# Shaping a nanobody against an L7Ae family protein

The target is a ribosomal L7Ae/L30e/S12e/Gadd45 family protein from Erysipelotrichaceae.

Target sequence: MDRWQSTLGLAMRARKVVMGDALLKCIQKGQACLVILADDCGENQRKKITDKCAFYHVPLMRVESGAMIDAAVGKSNRKAAAIIDQGFAKTIQSYMKG

Starting nanobody, numbered sequentially along the chain: EVQLVESGGGLVQPGGSLRLSCAASGRTLSNYATAWFRQAPGQEREFVAGISGSGGTTLYADSVRGRFTNSRDNSKNTLYLQMNSLRAEDTAVYYCAAEYGLFSYNLSSSSRYDYWGQGTLVTVSS

Backbone model:
Amino acid sequence: MDRWQSTLGLAMRARKVVMGDALLKCIQKGQACLVILADDCGENQRKKITDKCAFYHVPLMRVESGAMIDAAVGKSNRKAAAIIDQGFAKTIQSYMKG
Amino acid sequence: EVQLVESGGGLVQPGGSLRLSCAASGRTLSNYATAWFRQAPGQEREFVAGISGSGGTTLYADSVRGRFTNSRDNSKNTLYLQMNSLRAEDTAVYYCAAEYGLFSYNLSSSSRYDYWGQGTLVTVSS
């Protein structure tokens, strides 16, 4: 498991990760420090998340599949995650030099 | 919304050089993955060069590696494609494209980009 995935897992255990129905509102409220978005997310949801991140200036990182997110957080069928802690967000970004 | 406008196309002799620009407006290109594609008549659009949203990764099509240089100037909100050692097969309409995101593991796929310019024609001929 990659270092960014391990860090996401730590952030999840620290309750600093928002997923599911609350994710878009989290972005809108200025709580999201980084969003991770899987390419296999449904197109409509992918566009909504991307547009919100662009509008609210939230860093967005793309990953190939939701399986990478699932592995990191110990869940299934997770296509996006918002990190609400700047420390975890900066650490994840430092590992994903794209 | 981002608007992209290419410029700098024209007629050039084989072996010559040309610099394309792509000016963006509406939003800054910080945190946008950006790329150049080209399309010759009767051909599918093909990837030429790309830069990740963070600017940390640059990718080139094999057909242009060593001859073309892709760069981005965030202070001018502009992409550049320096094309050297031009060949007849480089003749095409060149398009710039952009999508929001810091990390892009698949810069070469045209389907990933939401924003496209109108294109600028490059003709390489004697």

All structures and binding outcomes here are computed predictions, with no affinity measurements behind them.

## CDR2 and the charged end of CDR3

Q: What happens when the binder takes Thr57Tyr in CDR2 together with Arg112Leu in CDR3?

A: Predicted binding is far weaker than for the starting design. Binder Thr57 only grazes target Gly98, while binder Arg112 forms a salt bridge with target Asp39, despite sitting near the target's positive Arg62. The candidate has no reliable bound structure. Losing the salt bridge may matter, but either replacement could be responsible, and neither is kept.

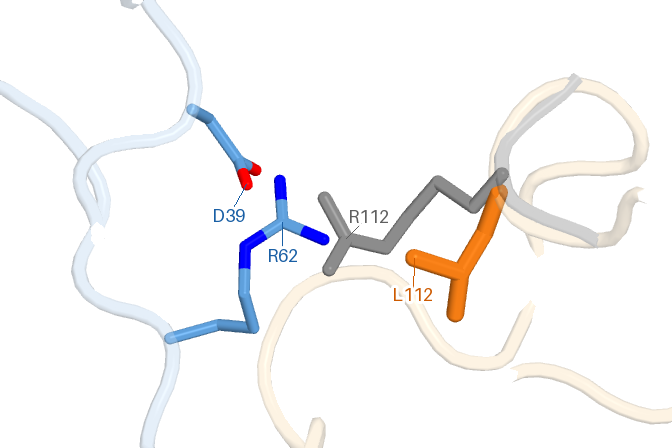
Arg112Leu, overlaid on the earlier pose, with the old side chain gray, the new one orange, and target Asp39 and Arg62 blue. These views use one predicted model apiece and draw its polar contacts as dashes; a bond that most other predictions lack is treated as absent in the text.

Q: What does Asp114Glu do near the end of the binder's CDR3?

A: It comes out ahead in the prediction and becomes the best design so far. Aspartate makes no lasting contact, whereas glutamate forms a salt bridge with Lys47 on a target helix. Its extra methylene probably supplies the reach, apparently outweighing the like charge of nearby target Asp51. Packing also shifts around binder Leu102, Phe103 and Tyr105.

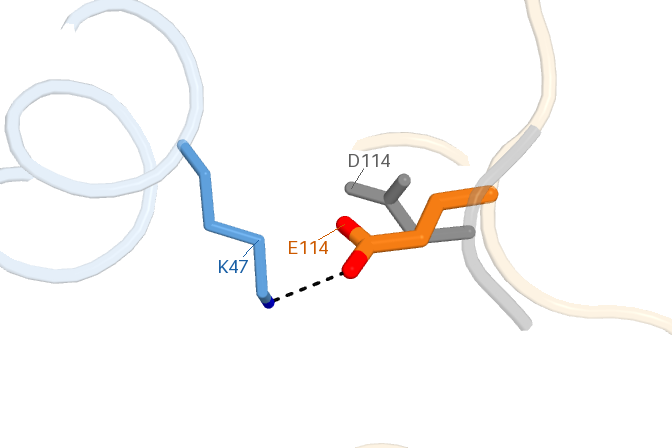
Asp114Glu beside target Lys47.

Q: How does Arg112Tyr fare in the same binder loop?

A: The candidate is predicted to bind far worse than the best design so far, and cannot be placed on the target with confidence. Tyrosine, like leucine, lacks the charge to pair with target Asp39, suggesting that arginine's salt bridge matters at this stage.

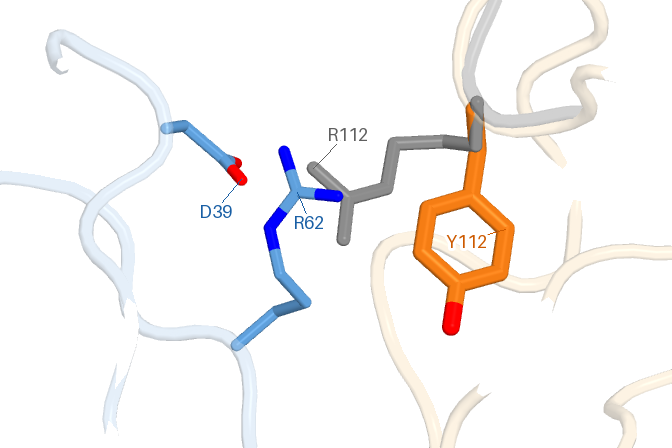
Arg112Tyr, overlaid on the earlier pose, with target Asp39 and Arg62.

Q: What about Gly53Glu in the binder's CDR2?

A: The modelled interaction gets much weaker. Neither residue keeps steady contact with the target, but binder Tyr100 loses its hydrogen bond to the backbone of target Cys53. A charged side chain in place of flexible glycine might disturb the loops, though the contacts do little to explain so large an effect.

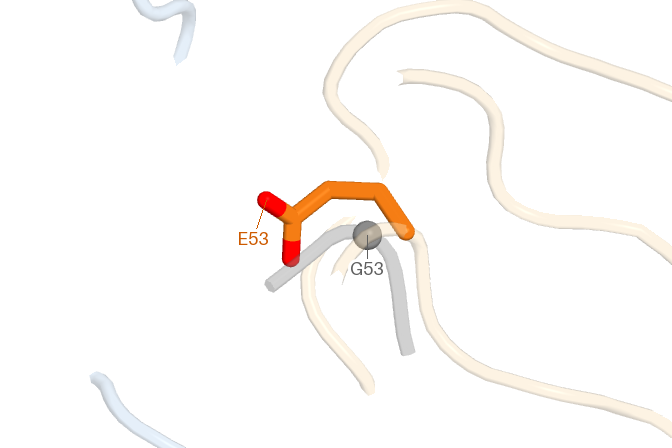
Gly53Glu, with no target residue close enough to draw.

## The target's helix and neighbouring strand

Q: What follows from Tyr100Asn in the binder's CDR3?

A: It is predicted to destabilize the complex severely. Tyrosine rests against the target's helical Thr50, Cys53 and Ala54, as well as Val58 and Leu60, and hydrogen-bonds to the backbone of Cys53 and Val58. With asparagine, no dependable binding arrangement emerges. Its amide can form hydrogen bonds but probably cannot match the ring's reach or surface.

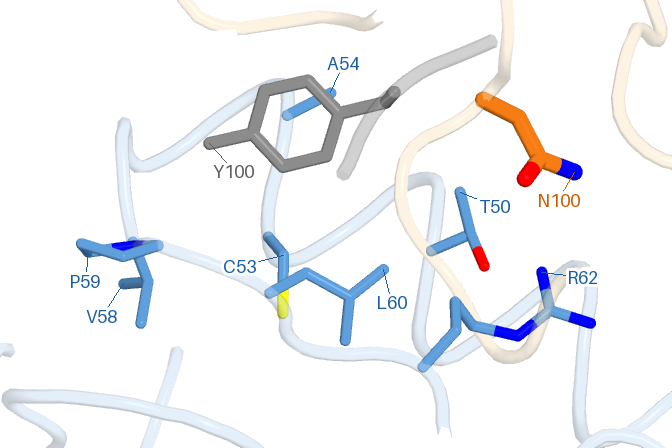
Tyr100Asn, overlaid on the earlier pose, with target residues including Cys53, Ala54, Val58 and Leu60.

Q: How does the binder respond to Arg27Trp in CDR1 plus Gly56Leu in CDR2?

A: Predicted binding is about the same, and the pair is not carried forward. Binder Arg27 lies against target Ala54 and Phe55, and binder Gly56 brushes target Lys97 and Gly98. Neither new residue holds a contact, and binder Tyr100 stops packing against target Val58. These contacts look dispensable, although opposing effects could cancel.

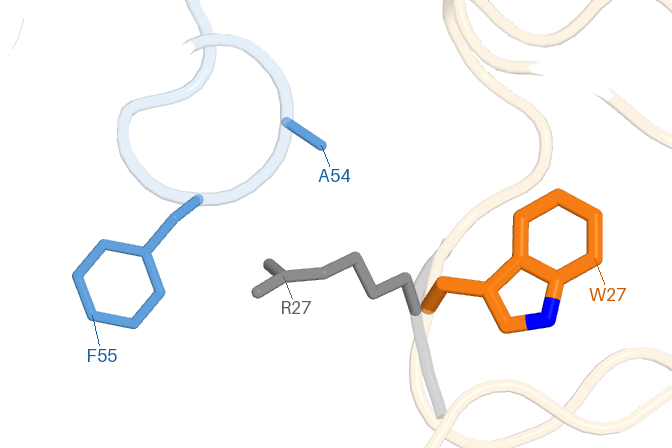
Arg27Trp near target Ala54 and Phe55.

Q: What does a different ring, Tyr100His, do in the binder's CDR3?

A: This candidate comes out far behind in the prediction, with its position on the target uncertain. Histidine is aromatic but shorter, and probably cannot combine tyrosine's packing with hydrogen bonds to target Cys53 and Val58.

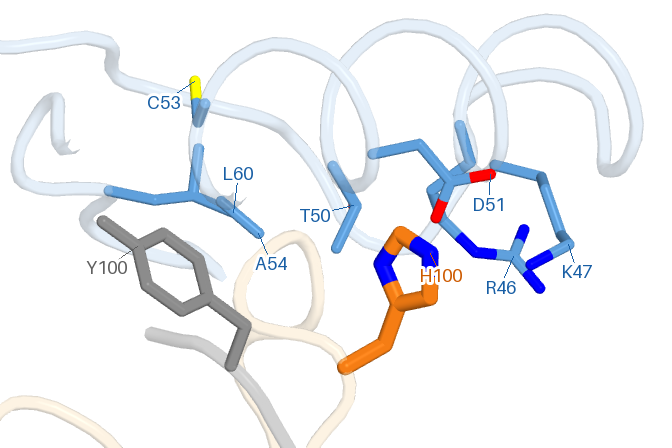
Tyr100His, overlaid on the earlier pose, with target residues including Thr50, Cys53, Ala54 and Leu60.

Q: And Leu102Pro, a little further along the binder's CDR3?

A: Predicted binding is much weaker. Leucine touches target Pro59, Gln93 and Met96, and its backbone hydrogen-bonds to that of Leu60 in a target strand. The proline candidate yields no trustworthy complex. Proline lacks an amide hydrogen and constrains the backbone, either of which could spoil this pairing.

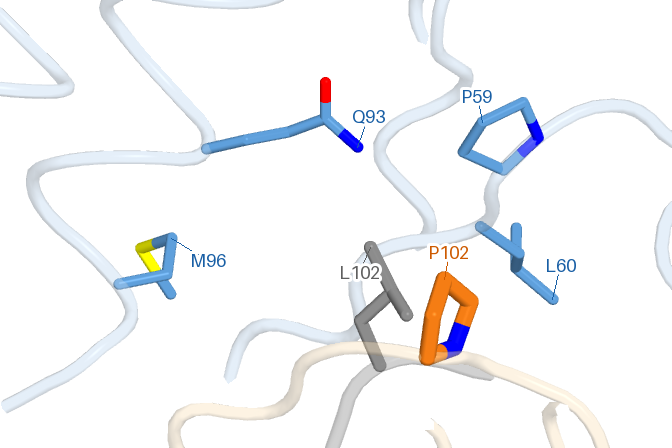
Leu102Pro with target Pro59, Leu60, Gln93 and Met96.

Q: Where does Tyr100Ile leave the binder?

A: It is predicted to bind far worse, and its placement is unresolved. Isoleucine is hydrophobic, but offers neither a flat ring for the target helix nor a hydroxyl for the target backbone. Hydrophobicity alone seems insufficient here.

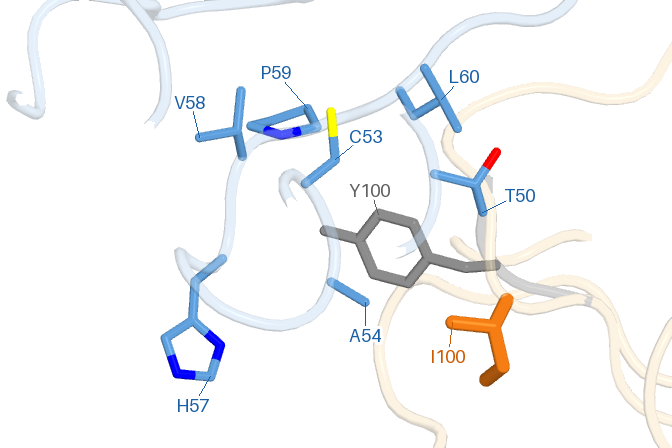
Tyr100Ile, overlaid on the earlier pose, with target residues including Cys53, Ala54, Val58 and Leu60.

## The target's C-terminal end and the middle of CDR3

Q: What is the effect of Ser52Asn in the binder's CDR2?

A: The modelled interaction gets stronger, so Asn52 joins Glu114 in the best design so far. Serine touches the target's terminal Gly98, while asparagine has no persistent target contact. Meanwhile, binder Leu102 gains a backbone-to-backbone hydrogen bond with target Arg62. The benefit may therefore be indirect, through how CDR3 sits along the strand.

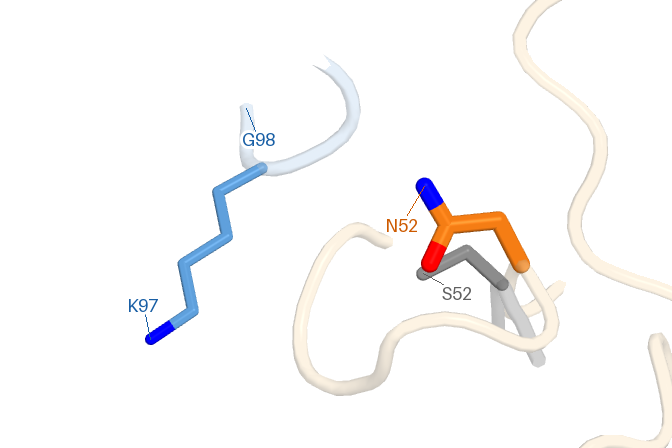
Ser52Asn near target Lys97 and Gly98.

Q: What comes of changing the binder's side-chain branching with Leu102Ile?

A: The prediction is roughly level, and leucine stays. In the best design so far, leucine packs against target Leu60 and pairs with the backbone of Leu60 and Arg62. Isoleucine keeps the Leu60 hydrogen bond and leans on target Pro59 and Gln93. Elsewhere, binder Thr57 gains a hydrogen bond to target Gly98, while binder Tyr105 loses its bond to target Val63. The exchanges appear to balance.

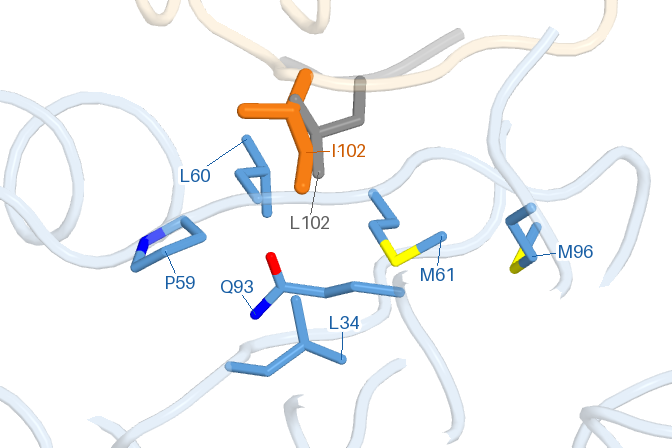
Leu102Ile among target residues including Pro59, Leu60, Gln93 and Met96.

Q: How about a charge at that binder position, with Leu102Asp?

A: Predicted binding is weaker. Aspartate preserves the backbone hydrogen bonds to target Leu60 and Arg62 but gives up the packing against Leu60. Alongside proline and isoleucine, this suggests that the position needs both a backbone free to pair and a hydrophobic side chain.

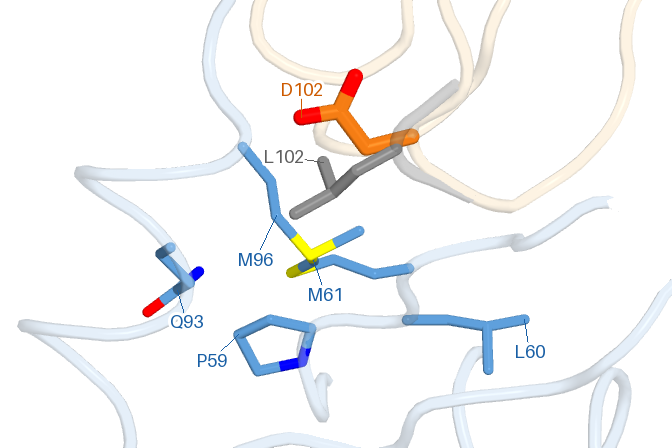
Leu102Asp with target Pro59, Leu60, Met61, Gln93 and Met96.

Q: What happens when Tyr100Leu and Phe103Leu are combined in the binder's CDR3?

A: The pair is predicted to destabilize the complex greatly, leaving no convincing bound arrangement. It removes both the tyrosine that grips the target helix and the phenylalanine ring lying against target Arg62. The other results at binder position 100 make the tyrosine the likelier cause, but this candidate cannot separate them.

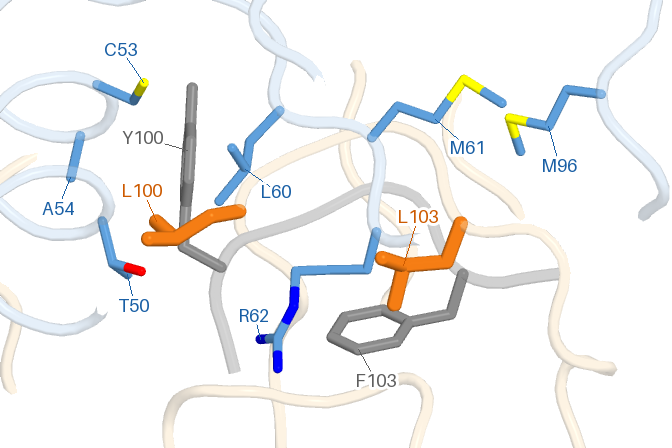
Tyr100Leu and Phe103Leu with target residues including Cys53, Ala54, Leu60 and Arg62.

Q: How does the binder fare with the more flexible Tyr100Met?

A: It falls far behind in the prediction, without a reliable fit to the target. Methionine can adapt to hydrophobic surfaces, but presumably cannot replace tyrosine's hydrogen bonds to target Cys53 and Val58.

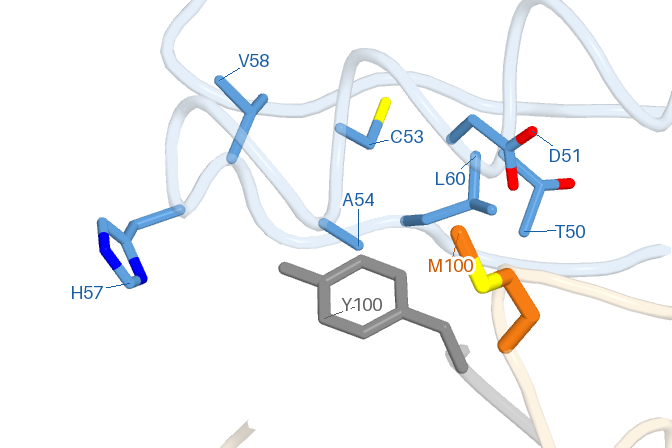
Tyr100Met, overlaid on the earlier pose, with target residues including Thr50, Cys53, Val58 and Leu60.

Q: What do Gly101Ala and Phe103Asn do together in the binder's CDR3?

A: The candidate is predicted to bind better, and both replacements enter the best design so far. Glycine barely reaches target Leu60, and alanine only skims Leu60 and Arg62. Where phenylalanine lies against target Arg62, asparagine hydrogen-bonds to that residue's backbone and nestles against target Met61 and Met96.

Among the neighbouring shifts, binder Leu102 gains packing against target Pro59 but loses its bond to Arg62. A small amide may suit this strand, and alanine may stiffen the loop, but neither replacement can be credited alone.

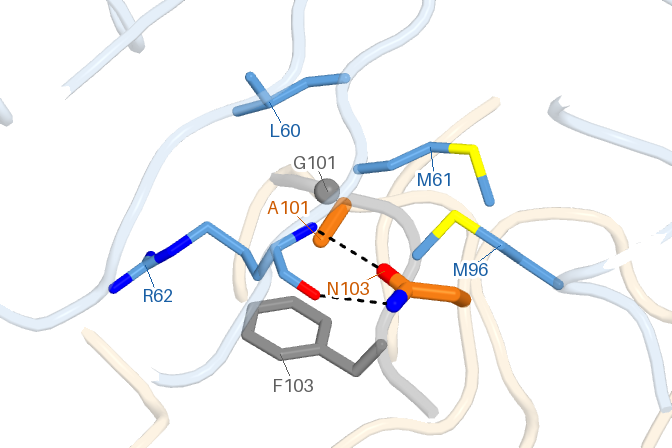
Gly101Ala and Phe103Asn with target Leu60, Met61, Arg62 and Met96.

Q: In this altered binder loop, what does Tyr100His do?

A: The modelled interaction gets far weaker. Histidine still packs against target Cys53 and Ala54 and hydrogen-bonds to the backbone of Val58. It loses tyrosine's bond to Cys53 and its packing against Val58 and Leu60, consistent with a ring too short to span the site.

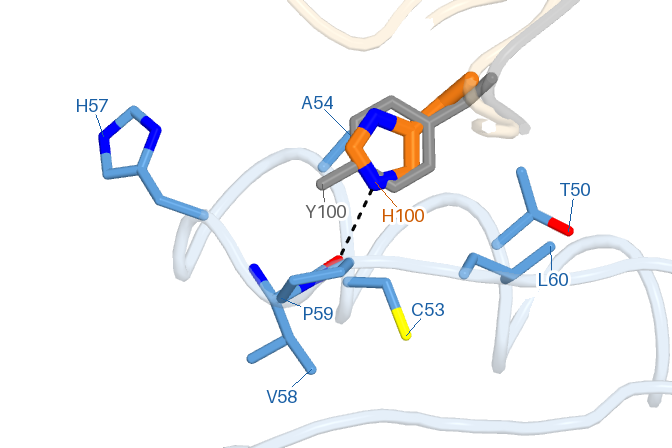
Tyr100His with target residues including Cys53, Ala54, Val58 and Leu60.

## The whole interface

The best design overall carries Ser52Asn, Gly101Ala, Phe103Asn and Asp114Glu. It is predicted to bind far better than the starting nanobody, with a confidently modelled interface.

Final sequence: EVQLVESGGGLVQPGGSLRLSCAASGRTLSNYATAWFRQAPGQEREFVAGINGSGGTTLYADSVRGRFTNSRDNSKNTLYLQMNSLRAEDTAVYYCAAEYALNSYNLSSSSRYEYWGQGTLVTVSS

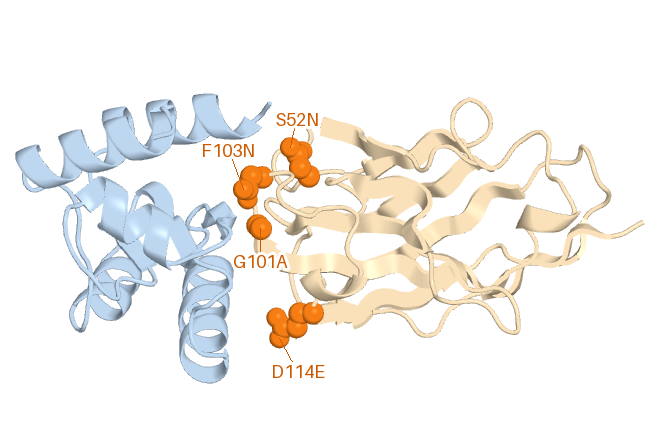
The final complex, with the target pale blue, the binder pale orange and the side chains that differ from the start as orange spheres.

The predictions favor a binder whose CDR3 covers the target helix around Cys53 and Ala54 and follows the strand from Leu60 to Val63. Binder position 100 calls for tyrosine, which combines ring packing with hydrogen bonds to the target backbone. Position 102 suits leucine or isoleucine, paired with the backbone of target Leu60. Asparagine at binder position 103 is favored alongside Ala101, and Asn52 appears to help indirectly.

Around this core, binder Glu99 and Glu114 form salt bridges with target Arg62 and Lys47, respectively, and binder Tyr105 hydrogen-bonds to target Asp39 while covering Arg62 to Glu64. Binder positions 99 and 105 are never varied, so their importance is inferred from contacts alone.

The predictions argue against replacing binder Tyr100, putting proline or aspartate at 102, or putting glutamate at 53. They also favor keeping binder Arg112, although its salt bridge with target Asp39 is absent from the final model, leaving the reason uncertain.